# Nanobody design against a DUF4296 domain-containing protein

The helical site on this DUF4296 domain-containing protein from Phaeodactylibacter sp. mixes hydrophobic side chains with acidic and basic ones. A binder must cover the greasy surface without stranding the charges beside it. All structures and binding changes described here come from computation, and none was observed experimentally.

Target sequence: MHKWFLGFFVLLFLTIAACKPRPARLPIEEKQLISVLIDVHVAEAAVQGLRGHTKDSIINLYYEQICQIHGLERATFESAMESLREDPVRLEKLYNEVMKEMERREAAQE

Starting nanobody: QVQLQESGGGLVQSGGSLRLSCAASRNFIRSAPFGWYRQAPGNQRELVASIFIDGETRYVDSVKGRFTISRDIAENTVYLQMNSLNPEDTAVYYCKGLRLEDFSLVKYWGKGTQVTVSS

Co-folded model of the target and the binder:
């Protein structure tokens, strides 16, 4: 009776331990990602009011420029942006840091 | 549609105090940074104080130690406590909120509340 209960508890513990997911990592370092997001914010604001193919063409050119400036492969940038779109809590935290950095830059220019 | 409404402005004697309120939508206060700005006649609108999503606050040098920005998430309201007021603080005070919409920061402004500090 005790041996059977011990085998059952061991199996139960193994199944529980195997179900622990790791948090997703972004493919861009956070300090660099803040600078990238400042540039993305500027690009997205610049295309507000455009529609359809024209908007898509212009924002794609801005994203190519952002990748060149930051030394990023386009696939890495796209993966990071998609990960942020799927994680609104993480995006909000990063934009809090983006806004702090933008305000700091604005104050330094006065 | 987010609306910001300031209140608590008025006339006060030099050395006095006022508390400004900025009422916003319930979901907006928790997830957005806010700032107080002021504009005196003939001047550009200037930042006075900021509060960020994580609760960090910042102040311009001219108001440090006299003004305090705070928020009440449950009441969806941002406050500016203004102490030791002087005539140079006379201005229209505006509340600004920022909302993130598809990687764009959209600015929302209140209509302003007048603060007048007499000598």
């Amino acid at each position: 009776m005790h041996k059977w209960f011990l085998g059952f508890f061991v199996l139960l513990f193994l199944t529980i331990a195997a179900c622990k997911p790791r948090p997703a990592r972004l493919p861009i370092e956070e300090k660099q990602l803040i600078s990238v997001l400042i540039d993305v914010h500027v690009a997205e604001a610049a295309v507000q009011g455009l529609r359809g193919h024209t908007k898509d063409s212009i924002i794609n050119l801005y994203y190519e420029q952002i990748c060149q400036i930051h030394g990023l492969e386009r696939a890495t940038f796209e993966s990071a942006m998609e990960s942020l779109r799927e994680d609104p809590v993480r995006l909000e935290k990063l934009y809090n840091e983006v806004m702090k950095e933008m305000e700091r830059r604005e104050a330094a220019q006065e | 549609q987010v609306q910001l409404q300031e209140s608590g402005g008025g006339l006060v004697q030099s050395g006095g105090s006022l508390r400004l309120s900025c009422a916003a939508s319930r979901n907006f206060i928790r997830s957005a940074p806010f700032g107080w700005y002021r504009q005196a006649p003939g001047n550009q609108r200037e930042l006075v104080a900021s509060i960020f999503i994580d609760g960090e606050t910042r102040y311009v040098d001219s108001v440090k130690g006299r003004f305090t920005i705070s928020r009440d998430i449950a009441e969806n309201t941002v406050y500016l406590q203004m102490n030791s007021l002087n005539p140079e603080d006379t201005a229209v005070y505006y509340c600004k909120g920022l909302r993130l919409e598809d990687f764009s920061l959209v600015k929302y402004w209140g209509k302003g509340t007048q603060v007048t500090v007499s000598s």

Numbering is sequential along each chain, not by an antibody scheme. Initially, the binder's CDR2 faces target Asn96, Met99, Lys100 and Glu103, while CDR3 covers the area around target Leu91 and Tyr95. Each step makes replacements in the incumbent, the best design so far, and is compared with it.

Step 1. R58D with L100V is predicted to impair binding severely, and the starting design stays. Binder Arg58 forms a salt bridge with target Glu103 and hydrogen-bonds to the Lys100 backbone, while binder Leu100 rests on target Leu91 and Tyr95. The variant has no reliable pose. Aspartate may repel Glu103 and valine may fit poorly, but their effects cannot be separated.

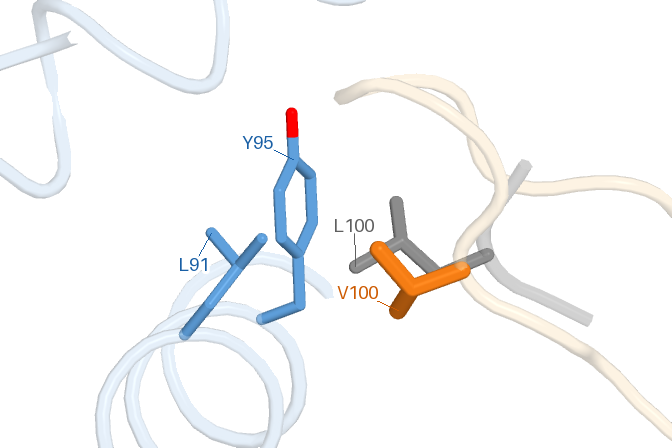
L100V beside target Leu91 and Tyr95, with the old side chain gray, the new one orange and target residues blue. Each close-up shows one of several predicted models, with close polar atoms joined by dashes; a bond that most other predictions lack is treated as absent in the text.

Step 2. S31D with F52A comes out far behind in the prediction, and both are dropped. Binder Ser31 only grazes target Glu92, whereas binder Phe52 lies against target Met99 and Lys100. No dependable pose emerges. Losing the ring or putting an acid near Glu92 could each be responsible.

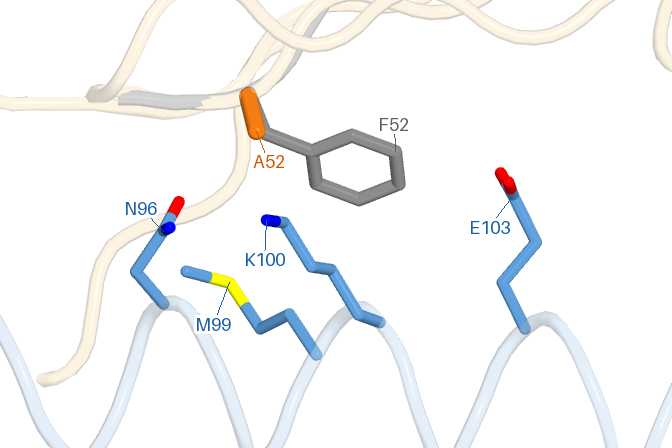
F52A laid onto the earlier pose, with target Asn96, Met99, Lys100 and Glu103.

Step 3. With F52L alone, the modelled interaction gets much weaker, and the binder keeps Phe52. The pose is again uncertain. Hydrophobicity alone seems insufficient: a flat ring probably covers target Met99 and the hydrocarbon stem of Lys100 better than a branched chain does.

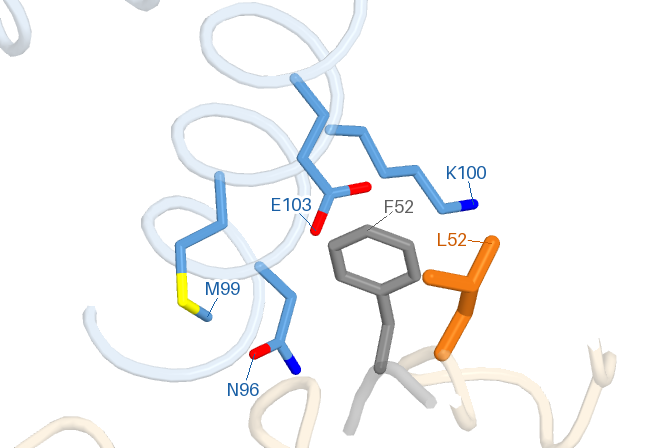
F52L with target Asn96, Met99, Lys100 and Glu103.

Step 4. S31Y is predicted to impair binding greatly and is discarded. Although binder Ser31 hardly meets target Glu92, tyrosine here leaves no trustworthy pose. The ring may crowd the interface edge or disturb CDR1.

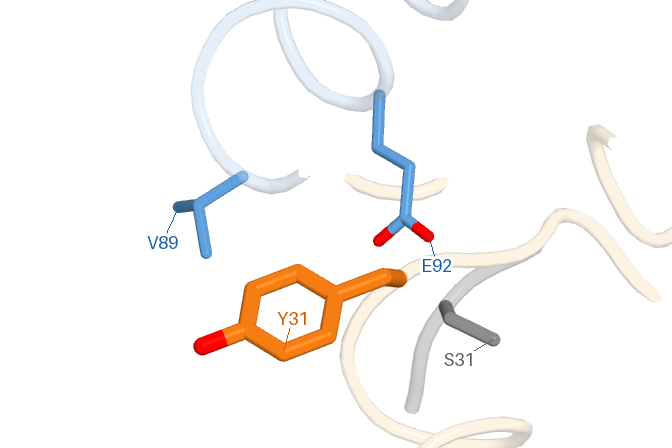
S31Y near target Val89 and Glu92.

Step 5. L98M with D102G comes out ahead in the prediction, and both enter the incumbent. Binder Met98 contacts target Met99, as leucine did. Binder Asp102 brushed target Arg85, and glycine brushes Leu91 instead, while binder Leu105 loses its backbone hydrogen bond to target His41. These contacts do not explain the gain, though either more flexible residue might help CDR3 settle.

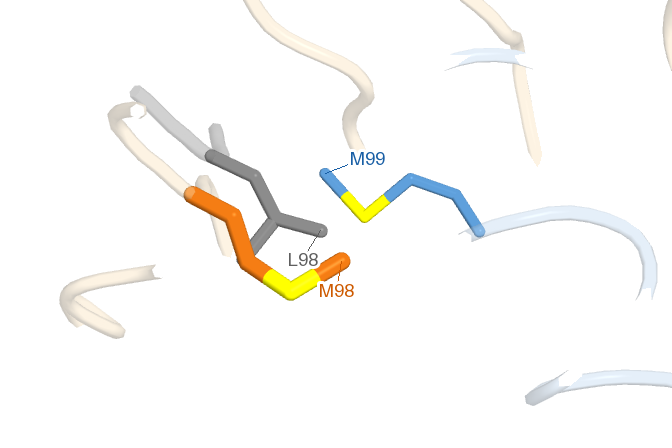
L98M beside target Met99.

Step 6. P33A is predicted to improve binding and is carried forward. Like proline, binder Ala33 touches target Met99. Binder Ile53 now reaches Met99 too, and binder Phe103 gains packing against target Tyr95. Removing the rigid CDR1 ring plausibly lets neighbouring loops sit closer.

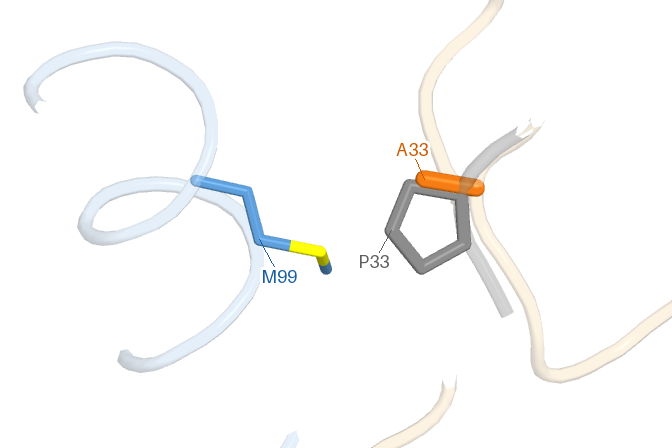
P33A beside target Met99.

Step 7. G102D with F103K makes the modelled interaction much weaker, so the incumbent stands. Binder Phe103 occupies a pocket lined by target Val40, Glu44, Met81, Leu84, Arg85, Leu91 and Tyr95, and its backbone hydrogen-bonds to Tyr95. Lysine retains only the Glu44 contact. Binder Asp102 finds no steady partner, and Leu105 regains its bond to target His41. Vacating the largely hydrophobic pocket is the likely cost, although the replacements come together.

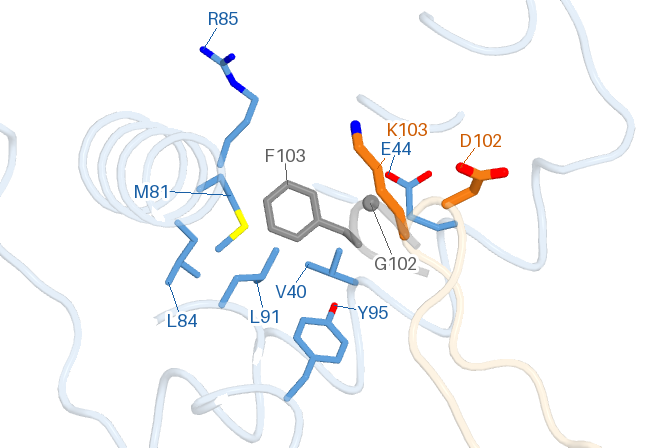
F103K and G102D with target Val40, Glu44, Met81, Leu84, Arg85, Leu91 and Tyr95.

Step 8. S31G with L100P is predicted to improve binding, and the pair joins the incumbent. Binder residue 31 still only skims target Glu92. Binder Pro100 keeps leucine's contact with target Tyr95 but gives up Leu91, while binder Phe103 reaches target Leu37. Proline may shape CDR3 so that the phenyl ring seats deeper, but this step alone cannot assign credit.

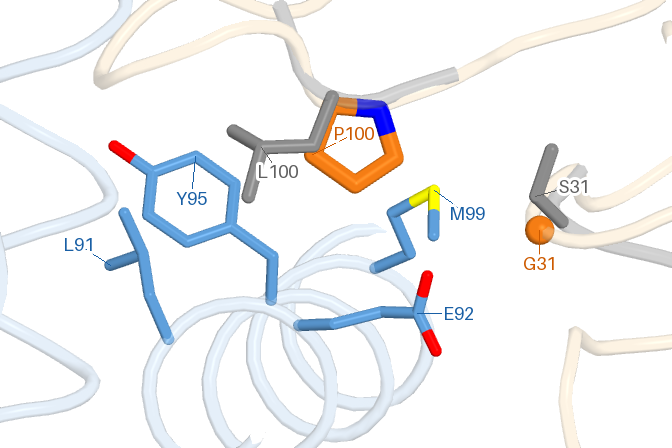
L100P and S31G with target Leu91, Glu92, Tyr95 and Met99.

Step 9. D54L falls far behind in the prediction and is not kept. Binder Asp54 hydrogen-bonds to target Asn96 and pairs with Lys100, despite lying near acidic Glu97. Leucine can do neither, and the variant cannot be placed with confidence. The polar attractions apparently outweigh the nearby repulsion.

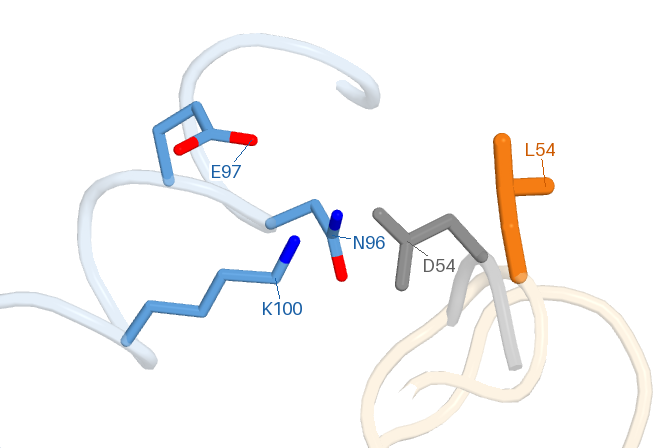
D54L laid onto the earlier pose, with target Asn96, Glu97 and Lys100.

Step 10. After S104L with L105Y, the modelled interaction gets weaker, and neither is retained. Binder Leu104 packs against target Glu44, Ala45 and Gln48, where serine made little contact. Binder Tyr105 keeps target His41, Tyr95 and Met99, trades Met102 for Val98, and adds a backbone hydrogen bond to His41. Despite further gains along CDR3, the binder loses contacts from Ala33 to Met99 and Ile53 to Glu92, plus Arg58's salt bridge to Glu103. Extra bulk may shift the other loops out of place.

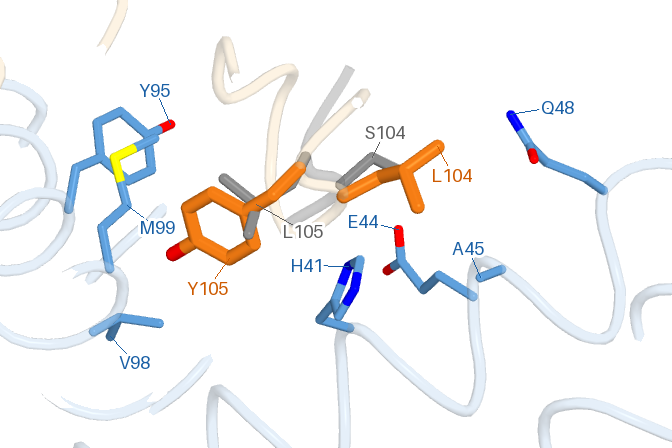
L105Y and S104L with target His41, Glu44, Ala45, Gln48, Tyr95, Val98 and Met99.

Step 11. F103T is predicted to impair binding, so the binder keeps Phe103. Threonine preserves the backbone hydrogen bond to target Tyr95 but packs only against Met81 and Arg85. A new hydrogen bond from binder Ser104 to target Glu44 does not compensate. The pocket appears to need a large nonpolar occupant.

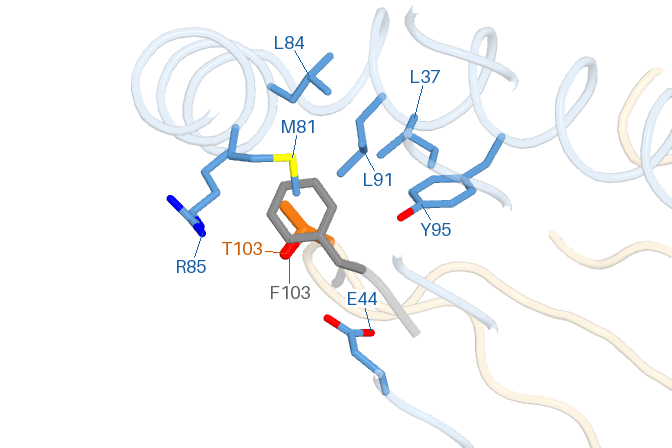
F103T with target Leu37, Glu44, Met81, Leu84, Arg85, Leu91 and Tyr95.

Step 12. R58K leaves predicted binding about the same, and the incumbent remains. Binder Lys58 loses arginine's contacts with target Lys100 and scarcely reaches Glu103, while binder Phe103 loses packing on target Tyr95. Arginine's interactions therefore seem dispensable, perhaps because exposed ion pairs gain little over contact with water.

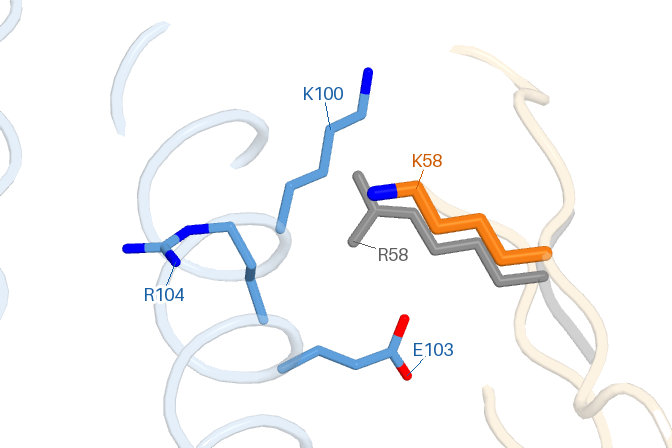
R58K with target Lys100, Glu103 and Arg104.

Step 13. I53N with R58W comes out far behind in the prediction, and both are dropped. Binder Asn53 keeps the backbone bond to target Asn96 and hydrogen-bonds to Glu92, but loses isoleucine's packing on Glu92, Asn96 and Met99. Binder Trp58 leaves target Lys100 and Glu103 for Ala107, and binder Tyr37 gains contact with target Glu106. Lost packing, the bulky indole or both may be responsible.

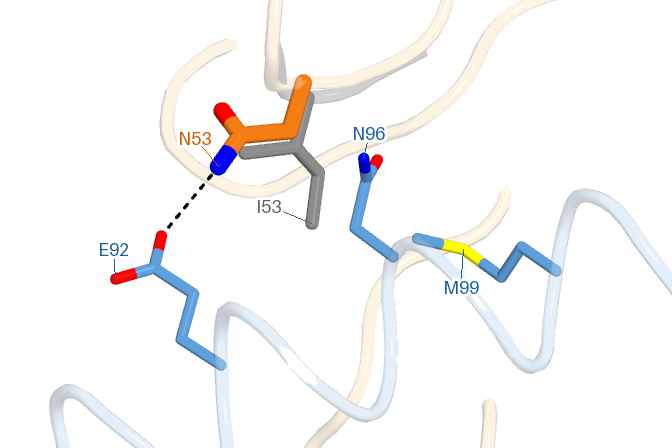
I53N with target Glu92, Asn96 and Met99.

Step 14. G31T with R58T finishes about level in the prediction and is not adopted. Binder Thr31 remains marginal to target Glu92. Binder Thr58 gives up the contacts with target Lys100 and exchanges the Glu103 salt bridge for a hydrogen bond, suggesting that a neutral polar group can suffice.

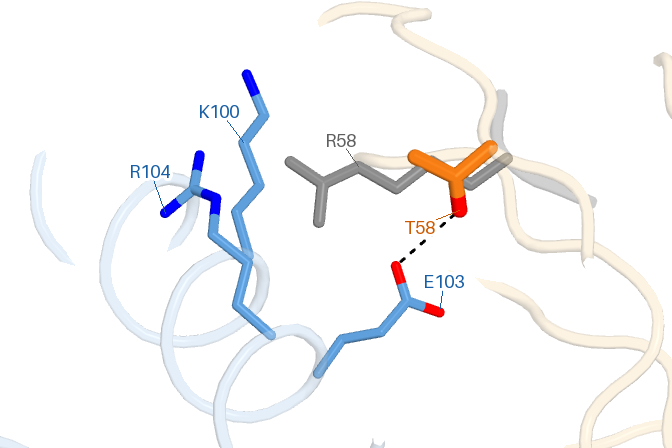
R58T with target Lys100, Glu103 and Arg104.

Step 15. With I53V and L105F, the modelled interaction gets much weaker, and the incumbent is unchanged. Binder Val53 retains the backbone bond to target Asn96 but none of isoleucine's packing, and binder Asp54 stops packing on Asn96. Binder Phe105 keeps leucine's partners and adds target Val98, while binder Pro100 gains Met99. As in step 10, CDR3 gains contacts while CDR2 loses them, though neither replacement is isolated.

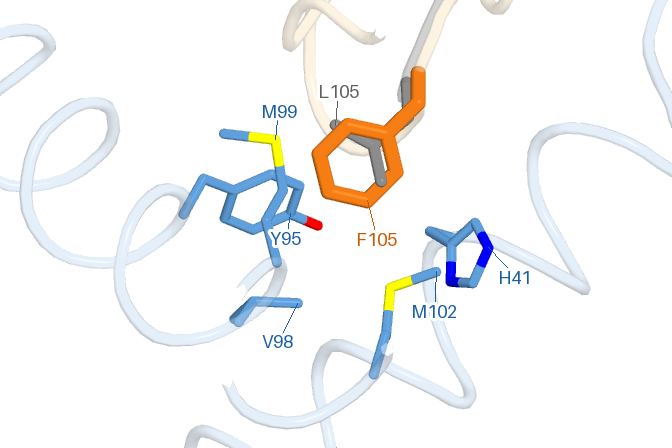
L105F with target His41, Tyr95, Val98, Met99 and Met102.

Step 16. G31S has no clear effect on predicted binding, and Gly31 stays. Either binder residue merely grazes target Glu92, although binder Pro100 now also touches target Met99. Since this reverses only one replacement from step 8, L100P probably supplied that gain.

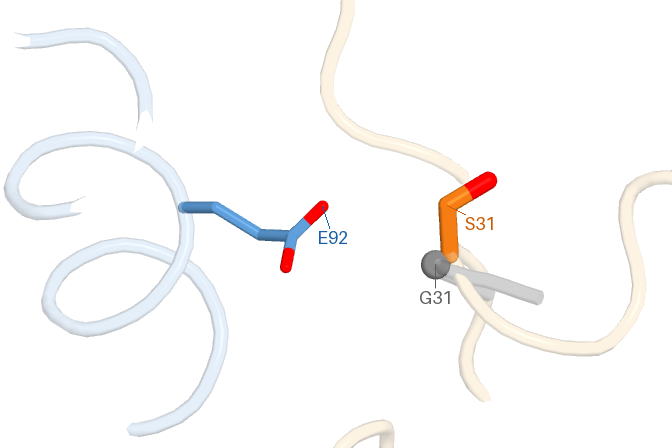
G31S beside target Glu92.

The best design is the incumbent from step 8, carrying S31G, P33A, L98M, L100P and D102G. It is predicted to bind far better than the start, with a confidently modelled interface.

Final nanobody: QVQLQESGGGLVQSGGSLRLSCAASRNFIRGAAFGWYRQAPGNQRELVASIFIDGETRYVDSVKGRFTISRDIAENTVYLQMNSLNPEDTAVYYCKGMRPEGFSLVKYWGKGTQVTVSS

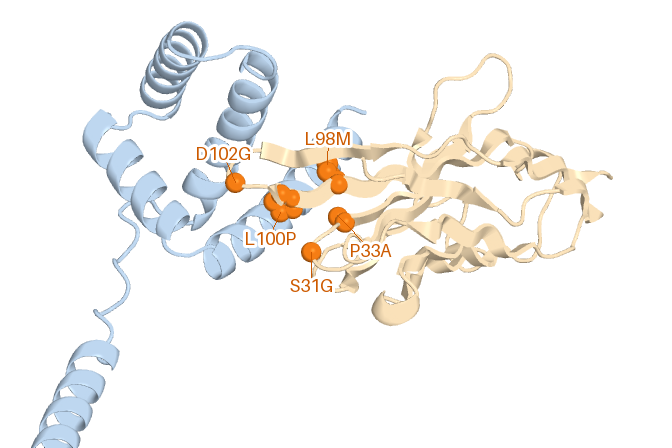
The final complex, with the target pale blue, the binder pale orange and side chains that differ from the start as orange spheres.

The predictions favor a binder with two aromatic anchors: Phe103 in the pocket around target Met81, Leu84, Leu91 and Tyr95, and Phe52 across target Met99 and Lys100. Binder Asp54 supplies an acid for target Asn96 and Lys100. The favored loops have a small Ala33, Pro100 against target Tyr95, and Met98 together with Gly102. Binder Ile53 and Leu105 provide aliphatic packing around target Met99 and are best retained, though they were changed only in paired replacements.

Binder position 31 tolerates glycine, serine or threonine, and position 58 tolerates arginine, lysine or threonine. The predictions argue against shrinking either anchor, making position 54 hydrophobic or putting tyrosine at 31. Less certainly, they disfavor acids facing target Glu92 or Glu103, a charge in the pocket, tryptophan at binder position 58, and added CDR3 bulk that costs contacts elsewhere.